Biochemist: The target is the UPF0235 protein Acid345_4205 from Koribacter versatilis: MIEIRETSSGVSFAVRLQPKAKKTAIIGELNGALKLGVTDPPIDGRANEALIRFVAGLLKVTRSSVTIAAGESSRNKVIRIEGVTAEQVRFRLKVW

The starting design, our first template, is an 85-residue minibinder: SEHELYARNLYAAITKEAVRVADSPNIQRKLLEFARELRKYVKNPRLRKVIERFIRKARGASDKEAFDLVLDMMDDFEDVEEELQ

A model of the two together, with the target as the first chain:
Amino acid sequence: MIEIRETSSGVSFAVRLQPKAKKTAIIGELNGALKLGVTDPPIDGRANEALIRFVAGLLKVTRSSVTIAAGESSRNKVIRIEGVTAEQVRFRLKVW
Amino acid sequence: SEHELYARNLYAAITKEAVRVADSPNIQRKLLEFARELRKYVKNPRLRKVIERFIRKARGASDKEAFDLVLDMMDDFEDVEEELQ
């Protein structure tokens, strides 16, 4: 189960990116972080854009609602999502 | 394996702390306190070097810099964990 912190306006949680995947997809959970496969390499920021687009689509929020709070150039990131609750995130992950 | 379980416990602890401090004040101080506690019971010398590097770099860091540094520490732990497998 991923660690989700509720904030005053949304949630934050950790994501571990695995590049060179065949498609952008949830691979599983890694020690409290969401493990996400991305097709793009992390070196030019395209993996970050793929992460933002995927999460926004999953949670049905705008891309501007999803920000990378830390780890912009790391495989390990903390993201912040506005306008959702932890319950909504867990539901979307379960039914995905 | 014992190495996999040990590494998972450390990784989980760092993940939980990073998420915990994400929207709080005094991130740099909190992460330094966390790293010093983590160092107390991490015995593997390569993992201790990773923690010590974080502590050195974070002492003069802003909150934003310290937050990025703790995620670099997670990356470094993963690299060491791969070599232990």

Where do they meet?

Structural biologist: Every structure and binding outcome here is computed, not measured. The site spans several target strands and their loops. Binder helix 2 lies against target R5, F13, A14, N31 and G32. Binder helix 5 covers target A69, A70 and V78, then runs past target S74, R75 and N76, with binder E78 and D79 both forming salt bridges to that arginine.

Biochemist: Is the D68→Y variant predicted to be the better binder?

Structural biologist: No, predicted far worse. Binder D68, in helix 5, hydrogen-bonds to the backbone of target G71. With tyrosine, the binder cannot be placed reliably, so I can only infer that the ring is too bulky there.

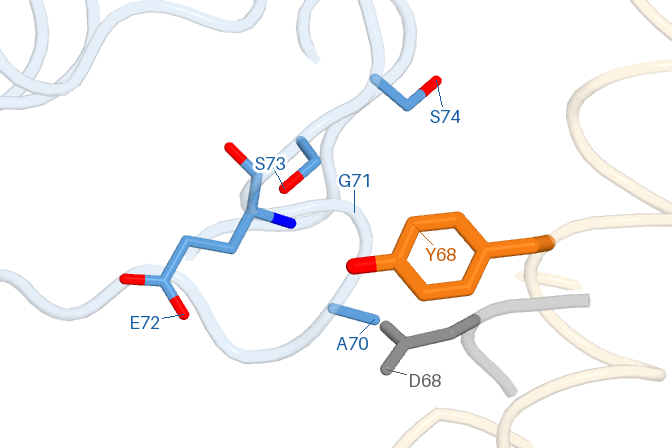
D68→Y near target G71 and E72, with the old side chain gray, the new one orange and target residues blue. Dashes in these pictures mark polar contacts in a single prediction; the text goes by what most predictions agree on, which may be fewer bonds.

Biochemist: Tell me if R20→Y compromises binding.

Structural biologist: Yes, predicted binding is severely compromised. Binder R20, in helix 2, hydrogen-bonds through its backbone to target R5. Tyrosine could offer the same backbone, so that contact doesn't explain why the variant lacks a convincing docked arrangement.

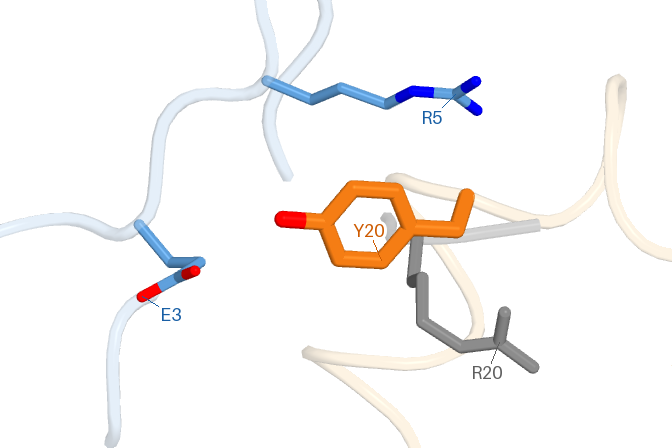
R20→Y beside target E3 and R5.

Biochemist: What's the verdict on D23→E?

Structural biologist: Unfavourable, with far weaker predicted binding. Binder D23 sits in a loop, touching target T7 and forming a salt bridge with target R80. Glutamate keeps the charge, yet no trustworthy complex emerges, which suggests that side-chain length matters.

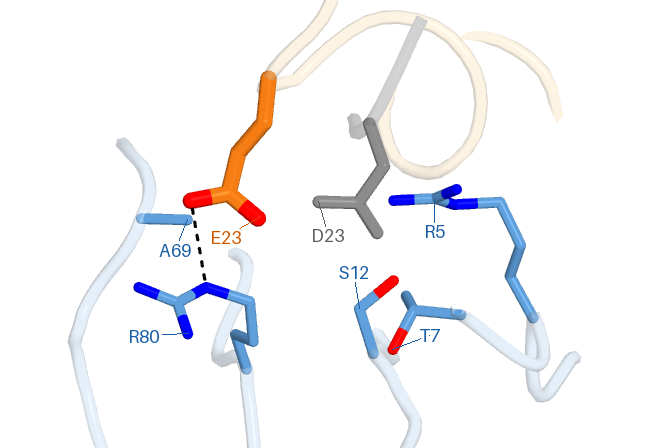
D23→E with target R5, T7 and R80.

Biochemist: What's the likely effect of D75→Q?

Structural biologist: Likely a loss in binding. Binder D75, in helix 5, hydrogen-bonds to target S74, R75 and N76 and pairs with the arginine's charge. Neutral glutamine keeps only a hydrogen bond to R75, and that thinner network probably accounts for the loss.

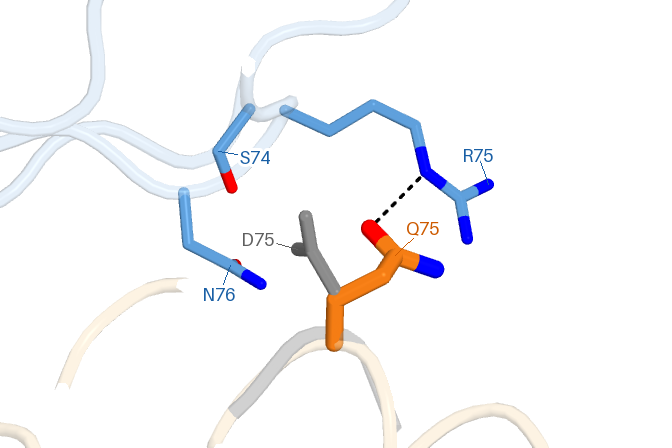
D75→Q beside target S74, R75 and N76.

Biochemist: Comment on whether T15→K favours or disfavours binding.

Structural biologist: It strongly disfavours predicted binding. Binder T15, in helix 2, rests against target G32, and the lysine variant has no dependable placement. A glycine lets the helix come close, perhaps leaving too little room for a long, charged side chain.

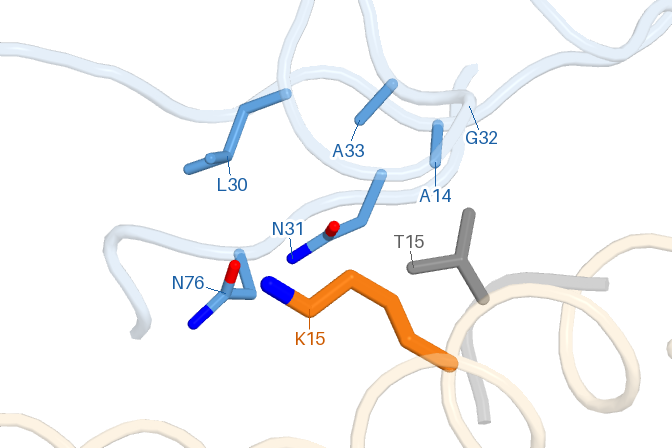
T15→K near target N31, G32 and A33.

Biochemist: Is V19→A predicted to bind better than the template?

Structural biologist: No, predicted much worse. Binder V19, in helix 2, nestles against target R5, F13 and A14. With alanine, the binder's position becomes uncertain, plausibly because a lone methyl cannot fill the space that valine occupies.

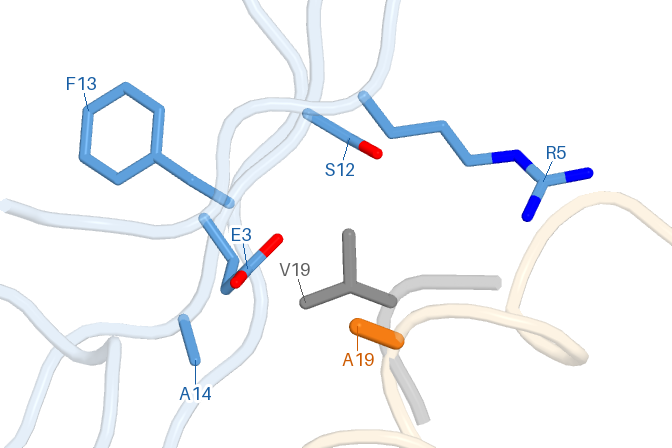
V19→A with target R5, F13 and A14.

Biochemist: Does A18→Y compromise binding?

Structural biologist: Yes, modelled binding weakens. Binder A18, in helix 2, only grazes target V78, whereas tyrosine presses against target A14 and V78. But binder R20, D23 and F67 lose contacts with target R5, T7 and A69, respectively. The ring may act as a wedge.

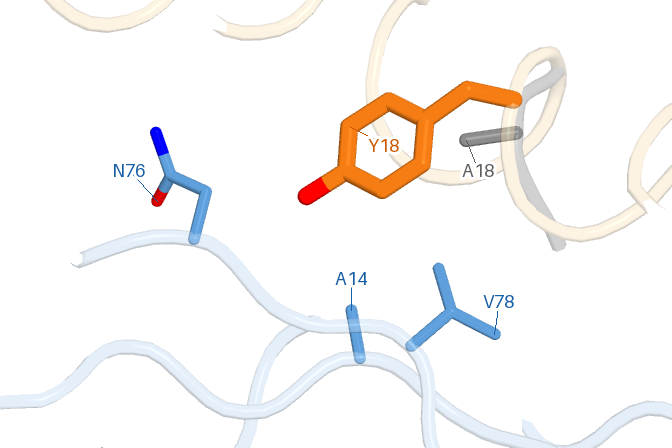
A18→Y near target A14, N76 and V78.

Biochemist: What's the verdict on L71→M?

Structural biologist: Favourable: predicted binding improves greatly, and this becomes the template. Binder L71, in helix 5, lies against target A70, G71, K77 and V78. Methionine keeps these and adds target N76, perhaps because its flexible, unbranched chain follows the surface better. Nearby, binder D72 gains a hydrogen bond to target S74. Binder D75 trades its S74 bond and its salt bridge for hydrogen bonds to the backbone of target R75 and N76.

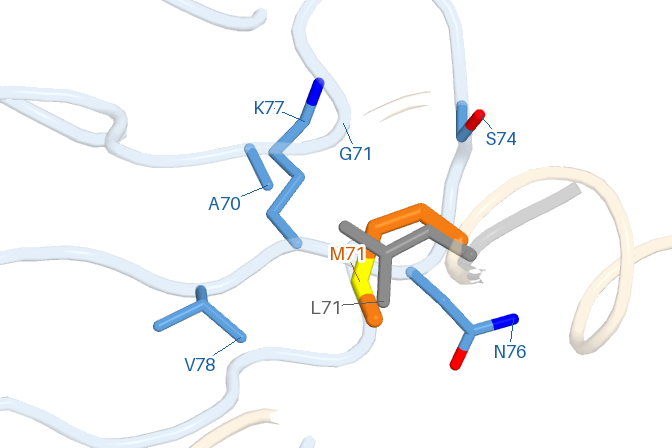
L71→M among target A70, G71, N76, K77 and V78.

Biochemist: What's the likely effect of D72→K?

Structural biologist: A predicted gain in binding, so the lysine joins the template. This helix 5 position gives up its hydrogen bond to target S74 and now only brushes it, while binder T15 gains a hydrogen bond to the backbone of target N31. The local contacts don't explain the improvement, though the change in charge may contribute.

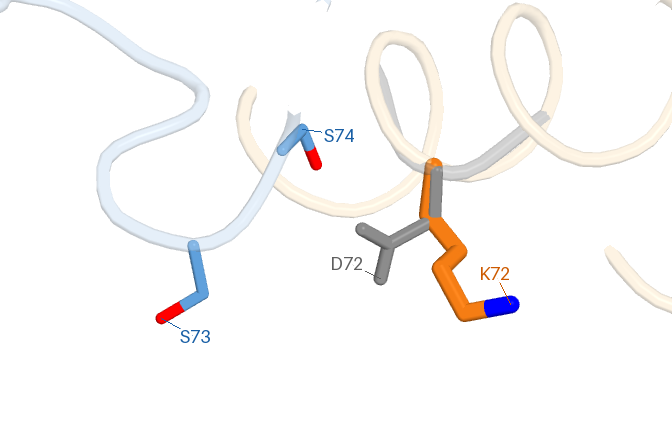
D72→K beside target S73 and S74.

Biochemist: Does M71→W favour or disfavour binding?

Structural biologist: It disfavours binding in the prediction. Of methionine's partners, tryptophan keeps only target N76, adding target A14 as the binder shifts. Helix 2 picks up contacts, but binder F67, D68 and M74 lose theirs with target A69, G71 and N76, respectively. The rigid indole seems too large to sit where methionine does.

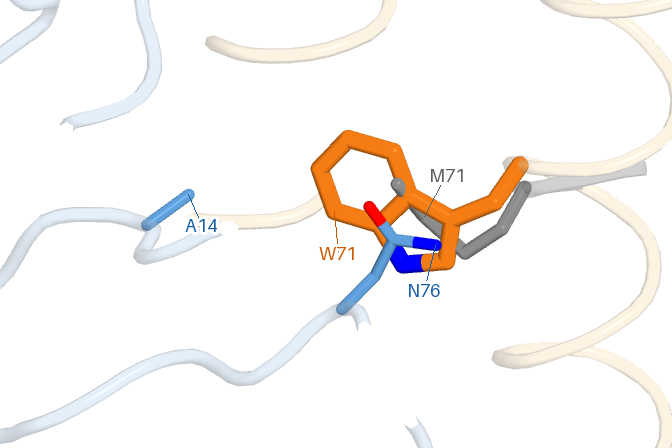
M71→W near target A14 and N76, with the old binder laid onto the new pose.

Biochemist: Is the F67→I variant predicted to be the better binder?

Structural biologist: No, predicted far worse. Binder F67, in helix 5, spans target A69, A70 and V78, while isoleucine reaches only A70. Binder V19 gains contacts, but binder T15 loses its hydrogen bond to target N31 and its contact with G32. Hydrophobicity without the ring's reach appears insufficient.

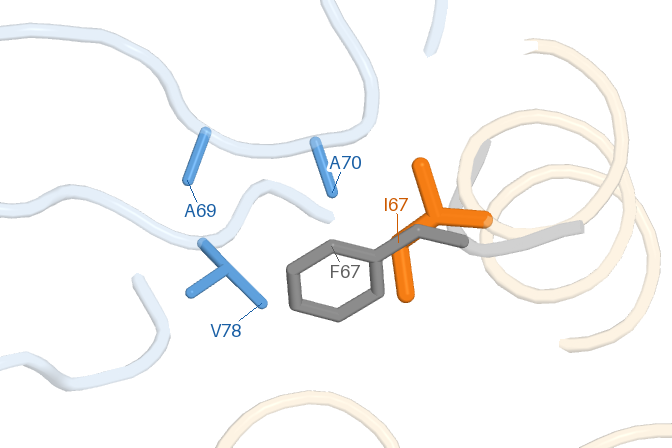
F67→I with target A69, A70 and V78.

Biochemist: Tell me if D68→N compromises binding.

Structural biologist: No, predicted binding is about the same, and the template keeps aspartate. Both side chains hydrogen-bond to the backbone of target G71. Taken with the tyrosine variant, this suggests that compact shape and hydrogen bonding matter more here than charge.

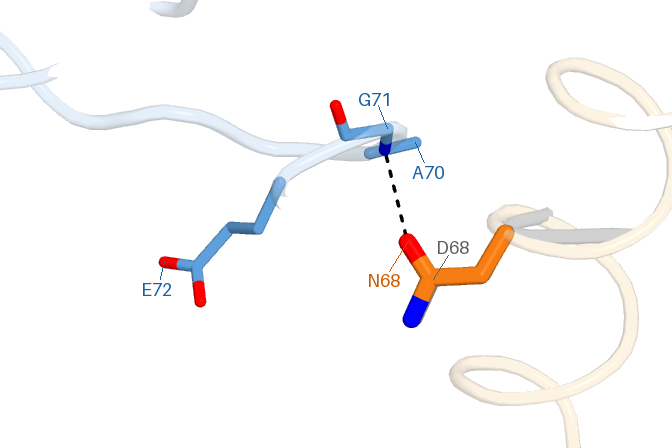
D68→N beside target A70, G71 and E72.

Biochemist: What's the verdict on L10→P?

Structural biologist: Favourable: computed binding improves, and proline is carried into the template. Neither residue makes lasting contact with the target. However, binder N9 gains a hydrogen bond to target N31 and binder T15 now touches target A33, while binder E78 loses its packing against target R75. Proline restricts the backbone and, at the start of helix 2, may reposition its neighbours.

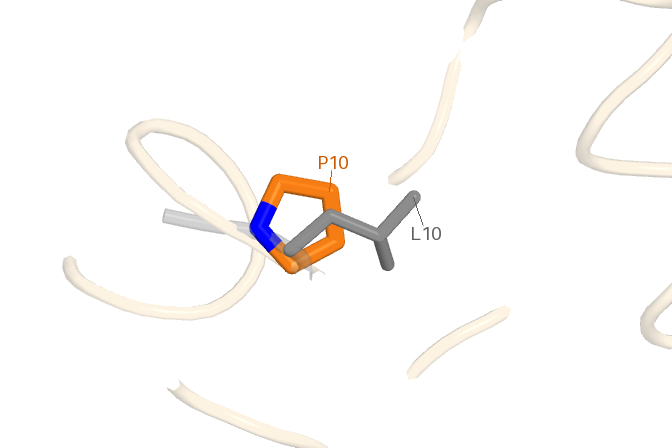
L10→P, with no target residue close enough to be drawn.

Biochemist: What's the likely effect of F67→V?

Structural biologist: A large loss in binding is expected. Like isoleucine, valine retains target A70 but misses A69 and V78. Binder T15 also loses target A33, and binder V19 exchanges target E3 and I4 for S12. Again, a short, branched side chain seems unable to cover this patch.

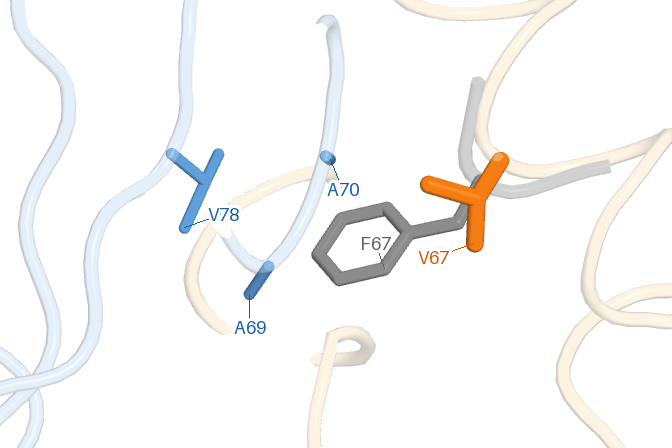
F67→V with target A69, A70 and V78.

Biochemist: Comment on whether D75→Q favours or disfavours binding on the current template.

Structural biologist: It disfavours predicted binding here too. Binder D75 now hydrogen-bonds to target S74 and N76 and to the backbone of R75 and N76. Glutamine still reaches these residues, but its side chain no longer bonds to N76. With no salt bridge to lose this time, aspartate's fit to the loop looks important in itself.

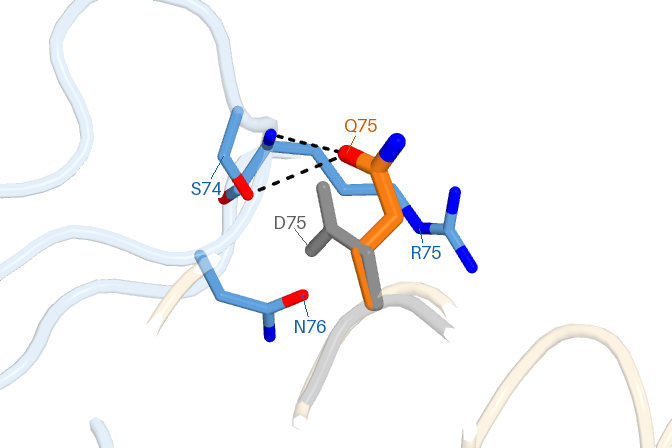
D75→Q on the current template, beside target S74, R75 and N76.

Biochemist: Is K72→R predicted to bind better?

Structural biologist: No, predicted comparable, so lysine stays. Both side chains are positively charged and merely skim target S74, so arginine's extra hydrogen-bonding capacity apparently goes unused.

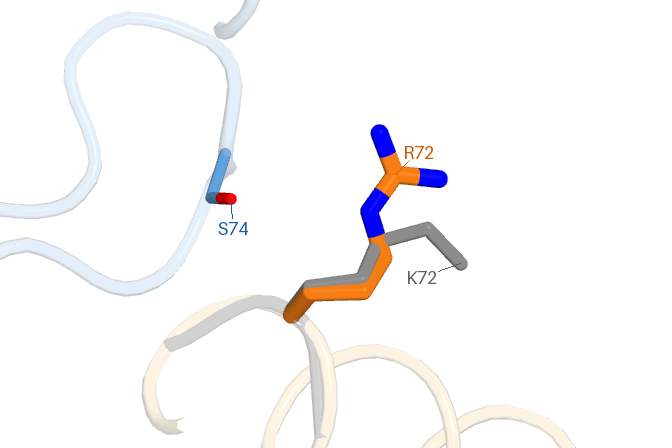
K72→R beside target S74.

Biochemist: Which design comes out best overall?

Structural biologist: The one carrying L10→P, L71→M and D72→K, predicted to bind far better than the start: SEHELYARNPYAAITKEAVRVADSPNIQRKLLEFARELRKYVKNPRLRKVIERFIRKARGASDKEAFDLVMKMMDDFEDVEEELQ

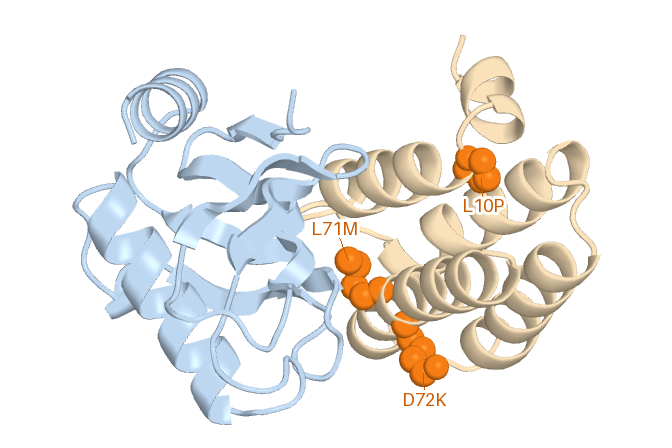
The whole final complex, with the target pale blue, the binder pale orange and the changed side chains P10, M71 and K72 as orange spheres.

Biochemist: What does this target want from a binder?

Structural biologist: On binder helix 5, the predictions favour an aromatic ring at 67 and flexible methionine at 71, covering the strands around target A70 and V78. They favour short polar side chains alongside: aspartate or asparagine at 68 for the backbone of target G71, and aspartate at 75 for target S74 through N76. Binder E78 pairs with target R16 and R75, and binder D79 with R75, though no variant tests either.

Along helix 2 and the following loop, they favour compact residues: T15, A18, V19 and D23, with arginine retained at 20. At the binder's margins, they prefer proline at 10 and lysine or arginine at 72, probably for indirect reasons.

The substitutions to avoid, by these predictions, are bulky ones at binder 15, 18 and 68, tyrosine at 20, tryptophan at 71, smaller hydrophobic side chains at 19 and 67, and longer replacements for the aspartates at 23 and 75.